A nanobody against a response regulatory domain from Acidobacteriota

The target is a response regulatory domain-containing protein from Acidobacteriota, and the sequence shown may be just one domain of it. The site is a patch of helices and loops that mixes hydrophobic and polar side chains. Every structure and outcome here reflects how a structure prediction model sees the interface, and none is a laboratory measurement.

Target sequence: MSTRPRRDRPLVLIVDDDLASRELLASYLEPEGYAVVIVSSGTAAIEEARRLLPDLVVTDVLMPGHGGLQTLFVLRNMPETSEIPAIVVSGISPRILDLMPAAAYLVKPVERQKFVETVLNCLNFPSAKKPDRLPH

Starting nanobody: QVQLVESGGGLVRTGGSLRLSCAASGSSSSGYLFKWYRQAPGLQREWIATIADEDIASYASSVEGRFTGSRENEETVYLYLNNLEPEDTAVYYCEVLDFDTFESYWGQGTQVTVSS

Predicted complex (target, then binder):
Amino acid sequence: MSTRPRRDRPLVLIVDDDLASRELLASYLEPEGYAVVIVSSGTAAIEEARRLLPDLVVTDVLMPGHGGLQTLFVLRNMPETSEIPAIVVSGISPRILDLMPAAAYLVKPVERQKFVETVLNCLNFPSAKKPDRLPH
Amino acid sequence: QVQLVESGGGLVRTGGSLRLSCAASGSSSSGYLFKWYRQAPGLQREWIATIADEDIASYASSVEGRFTGSRENEETVYLYLNNLEPEDTAVYYCEVLDFDTFESYWGQGTQVTVSS
Repeated sequence: MSTRPRRDRPLVLIVDDDLASRELLASYLEPEGYAVVIVSSGTAAIEEARRLLPDLVVTDVLMPGHGGLQTLFVLRNMPETSEIPAIVVSGISPRILDLMPAAAYLVKPVERQKFVETVLNCLNFPSAKKPDRLPH
Repeated sequence: QVQLVESGGGLVRTGGSLRLSCAASGSSSSGYLFKWYRQAPGLQREWIATIADEDIASYASSVEGRFTGSRENEETVYLYLNNLEPEDTAVYYCEVLDFDTFESYWGQGTQVTVSS
């Protein structure tokens, strides 16, 4: 039996400490028929991801405390969440993302059509990018 | 560069308990993610725990309910091994991931031996 719930509506966990940003992203997804859960910290994201086992995580990189990159590393290092695909949303250099297990990277400000298409692609082809080797 | 010191291993009877520790030394400003593994003679290394924060840990099914991880501070974690069985006999390894560099480091291991 699968350890993840089967759903009619895909569940997306949005992680962003900026209220305007996370409400904007949620407003892009809800008309498309997705269920959305929003958290504002990496700690809350890890707790909710472990509890809900969402179909996709969308996270900002820069947040106080546990940033989005730390959040993704934690999720990838726990077997119950390691296969959940993630989209990283940030203005940070793509070089860091060569080291990250993310399915896609989007640069702020995020356009609706690009975001919705990226989410659909990640849900249809849920391959998490894993490090081939450690960062060196 | 991060150096790890595991300690707390030893010989214990079936049903006994031990506390392992892993201490990371280095200058990480973003902190560390701690993982525990074990390797019994002749077997492959087995993941047993990931400890992210004081309340955030995940365990392999073989040890869940018996082993508990806790975080002493940003640089040190403990693994409490309870209700030990002979099958738990192994070298226990700590791995840390440094969030500043996303590099992984390993300790040299600590031996746990459970006698009947």

Numbering runs sequentially along each chain, without an antibody scheme, and all mutations are in the binder. At the start, CDR1 residues L33 and K35 meet the target's N77, and framework W47 rests on target P79. CDR2 covers the region around the target's M78, while L97, F99 and F102 of CDR3 gather around its F73. Each design is made from the best design so far and compared with it.

The first design combines T50D in CDR2 with L97M and F99L in CDR3. It scores far below the start, and the model cannot place it with confidence. T50 hydrogen-bonds to the backbone of target N77 and packs against M78, where a charged aspartate may be hard to bury. The other mutations reshape the cover over target F73, so the cause cannot be singled out.

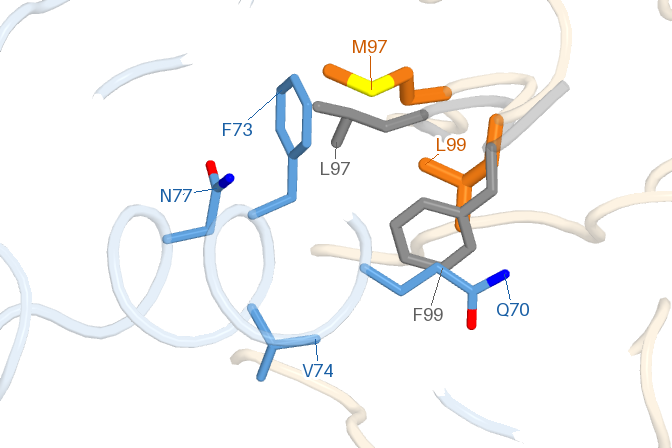
F99L and L97M, laid onto the earlier pose near target Q70, F73, V74 and N77, with old side chains gray, new ones orange and target residues blue. Only one of the repeated predictions is pictured each time, with dashes for its possible hydrogen bonds; a bond that most other predictions lack is treated as absent in the text.

A57I, in CDR2, is predicted to strengthen binding and is carried forward. Alanine and isoleucine both hydrogen-bond to target R50 through the backbone, so the contact at this position does not explain the gain. The pose shifts, however, and the branched side chain may act indirectly by changing how the loop sits.

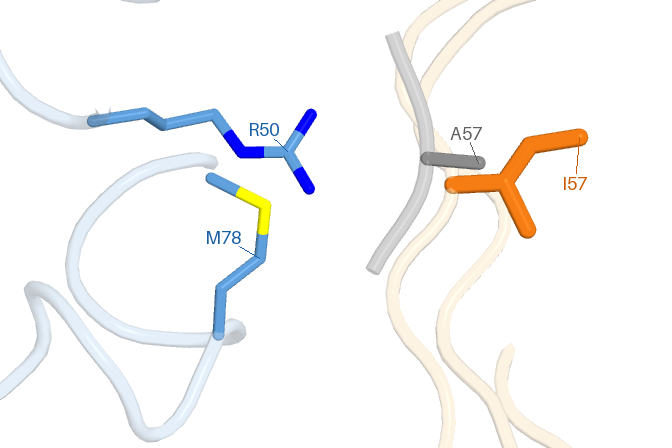
A57I beside target R50 and M78.

With A52L, also in CDR2, the design is less likely to bind, by the model, and is set aside. Alanine packs on target V74, and leucine additionally reaches H66. Meanwhile binder F99 loses its packing on the target's F73 and V74, a cost that seems to outweigh the local gain.

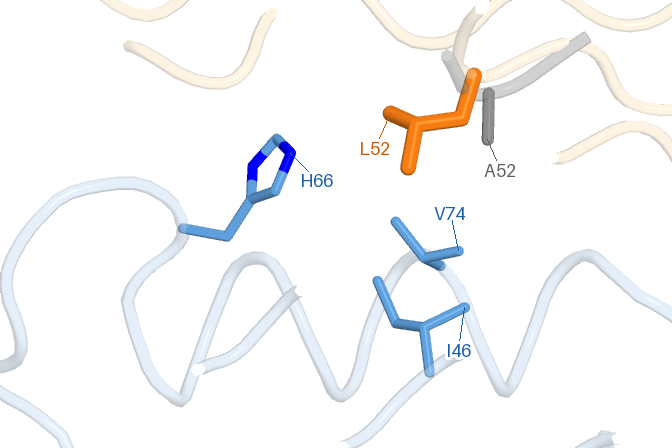
A52L with target I46, H66 and V74.

Pairing T50W with I57D is strongly disfavored by the calculation. No reliable pose emerges. Tryptophan may be too large for threonine's place against target N77 and M78. Aspartate might seem a natural partner for target R50, but the existing bond from position 57 uses the backbone and needs no charge.

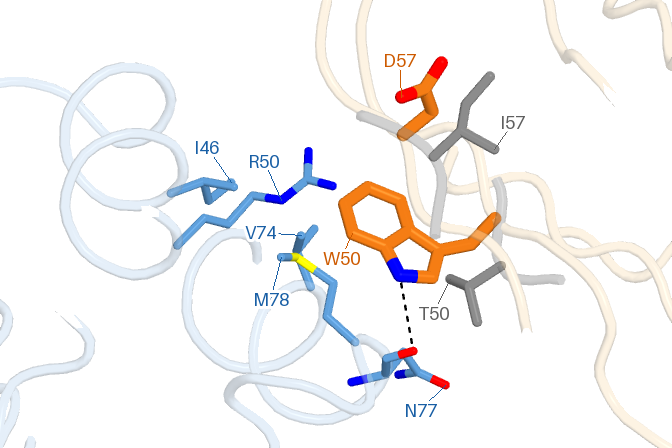
T50W and I57D among target I46, R50, V74, N77 and M78.

A design with I56L in CDR2 and D100R in CDR3 is far inferior by the score, and its placement is uncertain. I56 packs on the target's I46 and M78, and leucine branches differently. Binder D100 has no steady target contact, though reversing its charge could disturb the loop. Either mutation might be responsible.

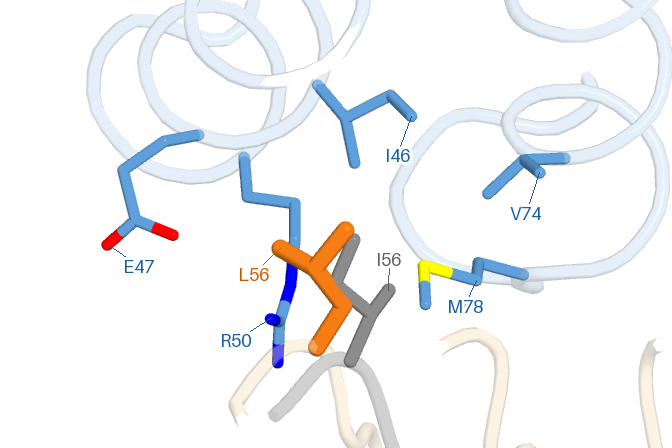
I56L near target I46, E47, R50, V74 and M78.

S58E, alone in CDR2, is predicted to weaken binding greatly. Serine packs on target M78 and hydrogen-bonds to E80, whereas the variant finds no dependable position. Glutamate probably brings too much length, along with a negative charge beside the target's own carboxylate.

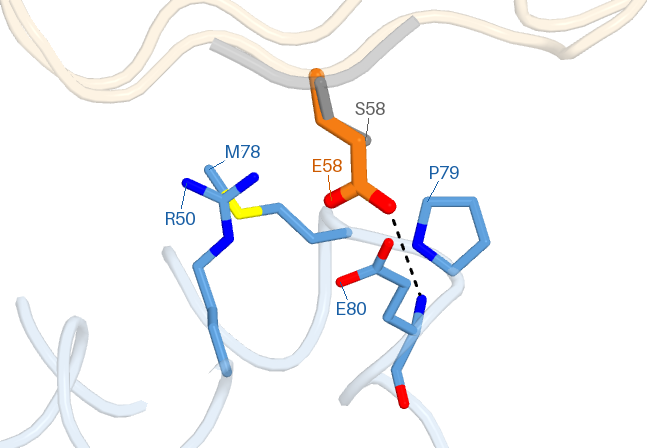
S58E with target R50, M78, P79 and E80.

The combination of L33I, I56Y and S58Y scores far below the best design so far. The model cannot settle on a complex. Isoleucine alters the shape that binder L33 presents to target V74 and N77, and the tyrosines may crowd the space around M78, where smaller side chains fit.

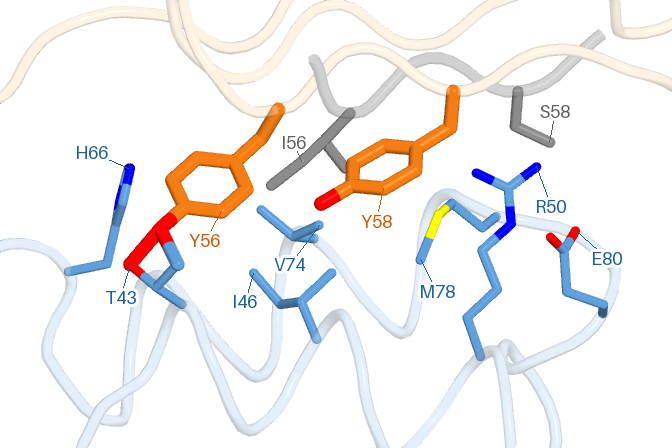
S58Y and I56Y near target T43, I46, R50, H66, V74, M78 and E80.

I57W together with F102Y makes the nanobody much less likely to bind, by the model, and leaves its pose in doubt. Binder F102 lies against the target's L69, F73, L99 and M100, a hydrophobic surface that may offer a hydroxyl no partner. The large tryptophan could equally disturb CDR2.

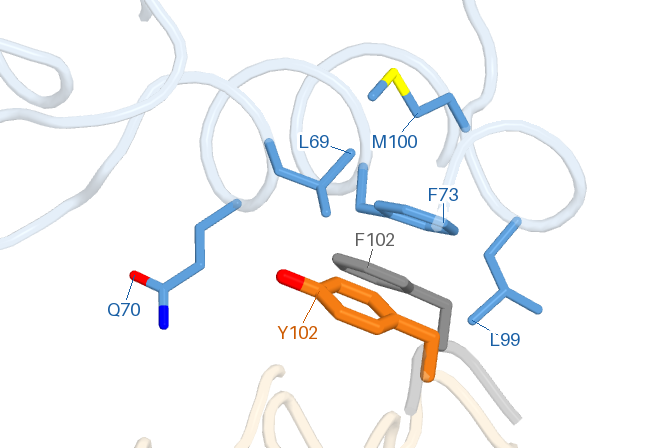
F102Y beside target L69, Q70, F73, L99 and M100.

For T50H, S58Y and F102V, the calculation predicts much weaker binding. No convincing arrangement is found. Rings replace the small hydroxyl-bearing residues that bond to target N77 and E80, while valine is probably too short to span the hydrophobic surface that phenylalanine covers.

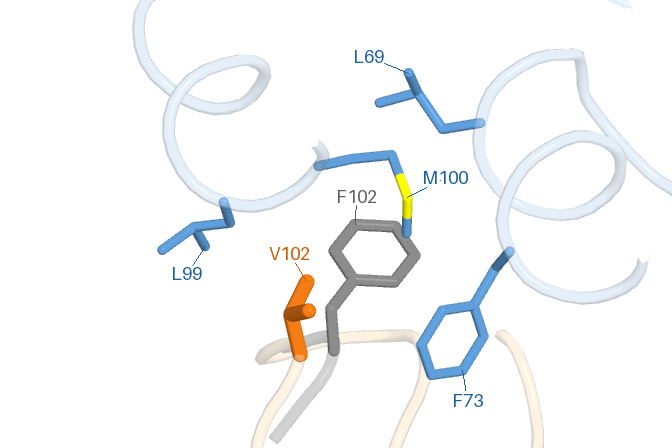
F102V, laid onto the earlier pose, with target L69, F73, L99 and M100.

I57N, F99L and F102V yield a design that is far inferior by the score, with no trustworthy docking. CDR3 gives up both aromatic rings that pack around target F73, and the isoleucine at 57 is removed as well. The individual costs cannot be separated.

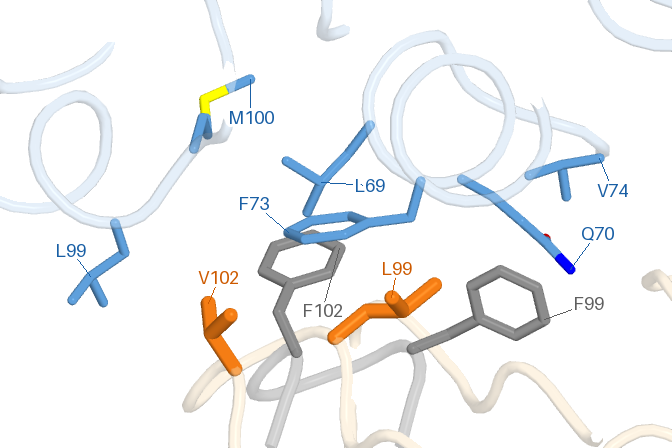
F102V and F99L near target L69, Q70, F73, V74, L99 and M100.

Combining S30D in CDR1 with S58Y is heavily disfavored by the calculation. The binding geometry becomes unresolved. S30 only grazes target Q70, so the loss of serine's fit against M78 and E80 is the likelier cause, although the new charge at 30 may contribute.

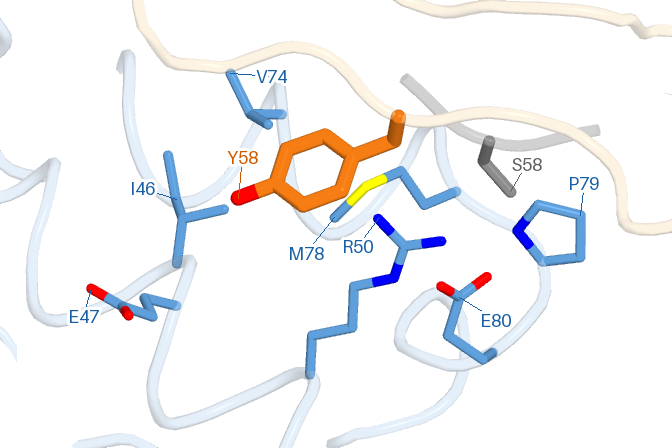
S58Y among target I46, E47, R50, V74, M78, P79 and E80.

T50P by itself scores far below the best design so far, and the model no longer locates the binder reliably. Proline has no hydroxyl to offer the backbone of target N77 and may distort the binder's strand. Because this mutation stands alone, it shows that position 50 is sensitive.

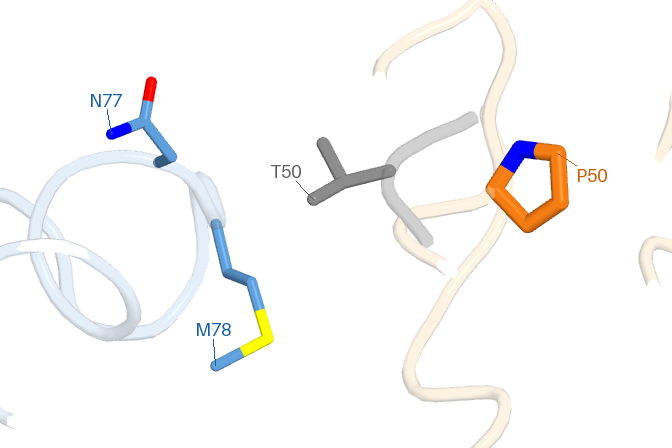
T50P, laid onto the earlier pose, beside target N77 and M78.

S30N, A52L and F99L together are predicted to strengthen binding, and all are carried forward. N30 packs on target Q70, which serine only brushed. L52 extends alanine's contact with V74 to the target's I46 and H66. Binder L99 keeps the packing on F73, gives up phenylalanine's packing on Q70 and V74, and forms a backbone hydrogen bond to Q70. Binder I56 and S58 gain contacts with target R50, while S58 leaves M78. Since A52L alone cost F99 its packing, the smaller residue at 99 may accommodate the larger one at 52, but no single mutation can take the credit.

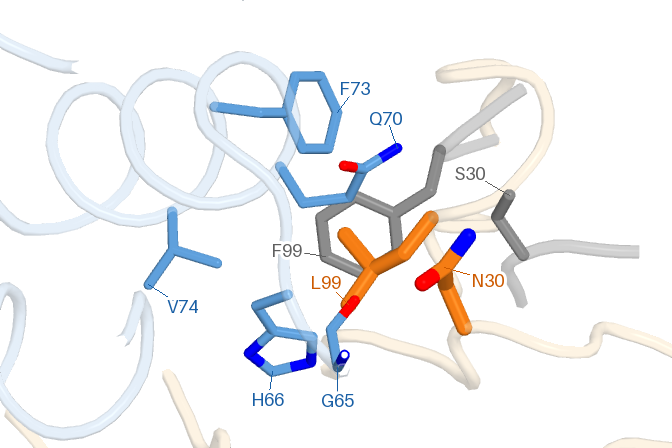
F99L and S30N with target G65, H66, Q70, F73 and V74.

The pair I56L and S58D is much less likely to bind, by the model, which offers no firm pose. I56 now packs on the target's I46, E47, R50 and M78, and S58 hydrogen-bonds to both R50 and E80. Aspartate could pair with the arginine but would probably repel the glutamate, and leucine may fit less closely.

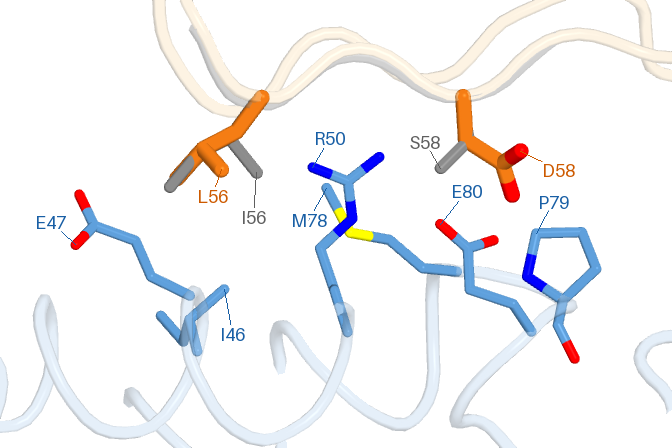
I56L and S58D, laid onto the earlier pose, near target I46, E47, R50, M78, P79 and E80.

With I56V and F102Q, predicted binding weakens sharply and the orientation becomes unclear. Valine shortens the side chain facing target I46 and M78, and glutamine puts a polar amide where a ring covered L69, F73 and M100. Both plausibly reduce hydrophobic packing.

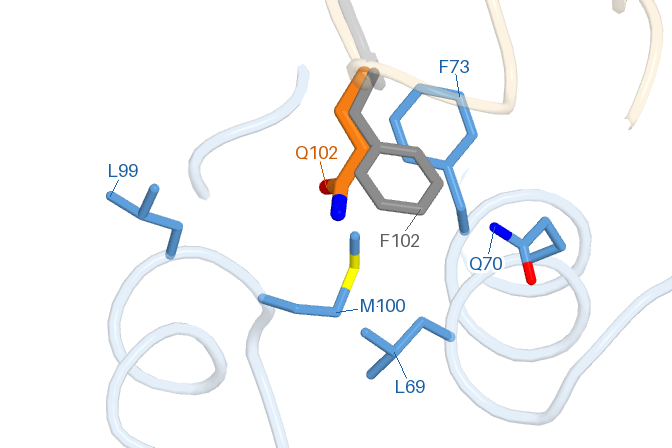
F102Q, laid onto the earlier pose, with target L69, Q70, F73, L99 and M100.

L52F, E95L and F102W produce a design far inferior by the score. It has no well-defined position on the target. Tryptophan may overfill the place of F102, and the ring at 52 changes the fit against target I46, H66 and V74. E95, in CDR3, makes no steady target contact, so any effect there is probably indirect.

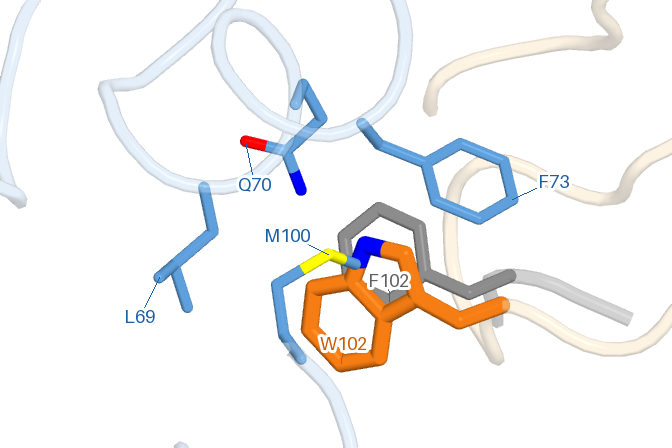
F102W beside target L69, Q70, F73 and M100.

The calculation strongly disfavors K35Y, S58R and F102Y in combination, and gives no credible complex. Tyrosine replaces the lysine that hydrogen-bonds to target N77. Arginine could complement E80, but it is long and would sit near the target's positive R50. The hydroxyl at 102 again faces a largely nonpolar surface.

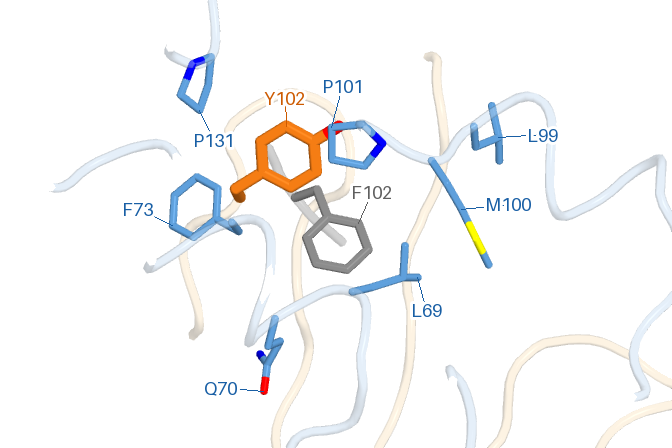
F102Y with target L69, Q70, F73, L99, M100, P101 and P131.

L52Y with D98S, in CDR3, scores above the best design so far, and both are kept. Tyrosine retains leucine's packing on target I46, H66 and V74, reaches T43, and hydrogen-bonds to T43 and H66. Its ring and hydroxyl seem well suited to a hydrophobic patch with a polar rim. S98 lightly touches target F73, where aspartate had no steady contact. Binder N30 also gains packing and a backbone hydrogen bond with H66, and L33 reaches F73. The contacts point toward the tyrosine, but neither mutation is tested alone.

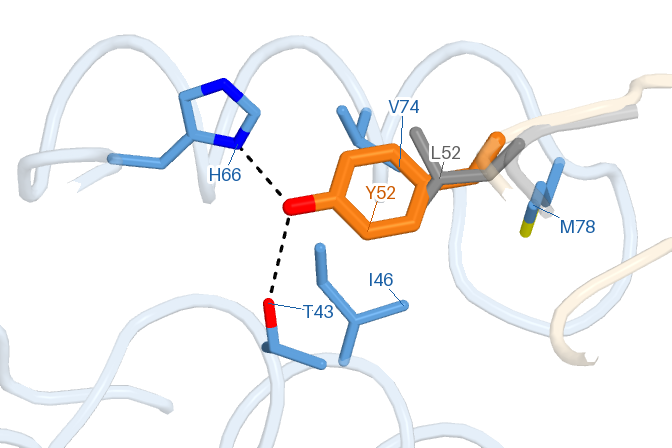
L52Y among target T43, I46, H66, V74 and M78.

This last design is the best overall. It carries S30N, A52Y, A57I, D98S and F99L, scores far above the start, and has a confidently predicted interface.

Final nanobody: QVQLVESGGGLVRTGGSLRLSCAASGSSSNGYLFKWYRQAPGLQREWIATIYDEDIISYASSVEGRFTGSRENEETVYLYLNNLEPEDTAVYYCEVLSLDTFESYWGQGTQVTVSS

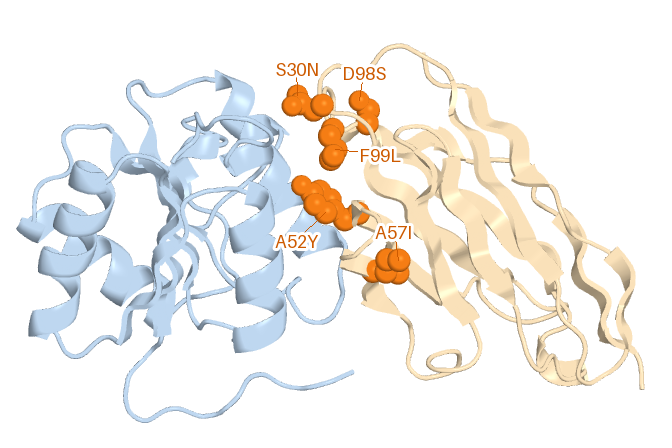
The whole final complex, with the target pale blue, the binder pale orange and side chains that differ from the start as orange spheres.

The predictions favor hydrophobic cover around the target's F73, supplied by binder L33, L97, L99 and F102, and around its I46 and M78, supplied by I56. They favor tyrosine at 52, in the company of the other retained mutations, to pack and hydrogen-bond near target T43 and H66. Polar anchors complete the interface: binder N30 to H66, K35 and T50 to N77, S58 to E80, and the backbones of I57 and L99 to R50 and Q70. Isoleucine at 57 is preferred to alanine, apparently for indirect reasons.

The model favors keeping small hydroxyl-bearing side chains at 50 and 58, and avoiding proline at 50 and bulk or charge at either, with T50P and S58E the clearest evidence. Every design that replaces I56 or F102 also scores far lower, although always with other mutations present, so keeping these residues is the cautious choice.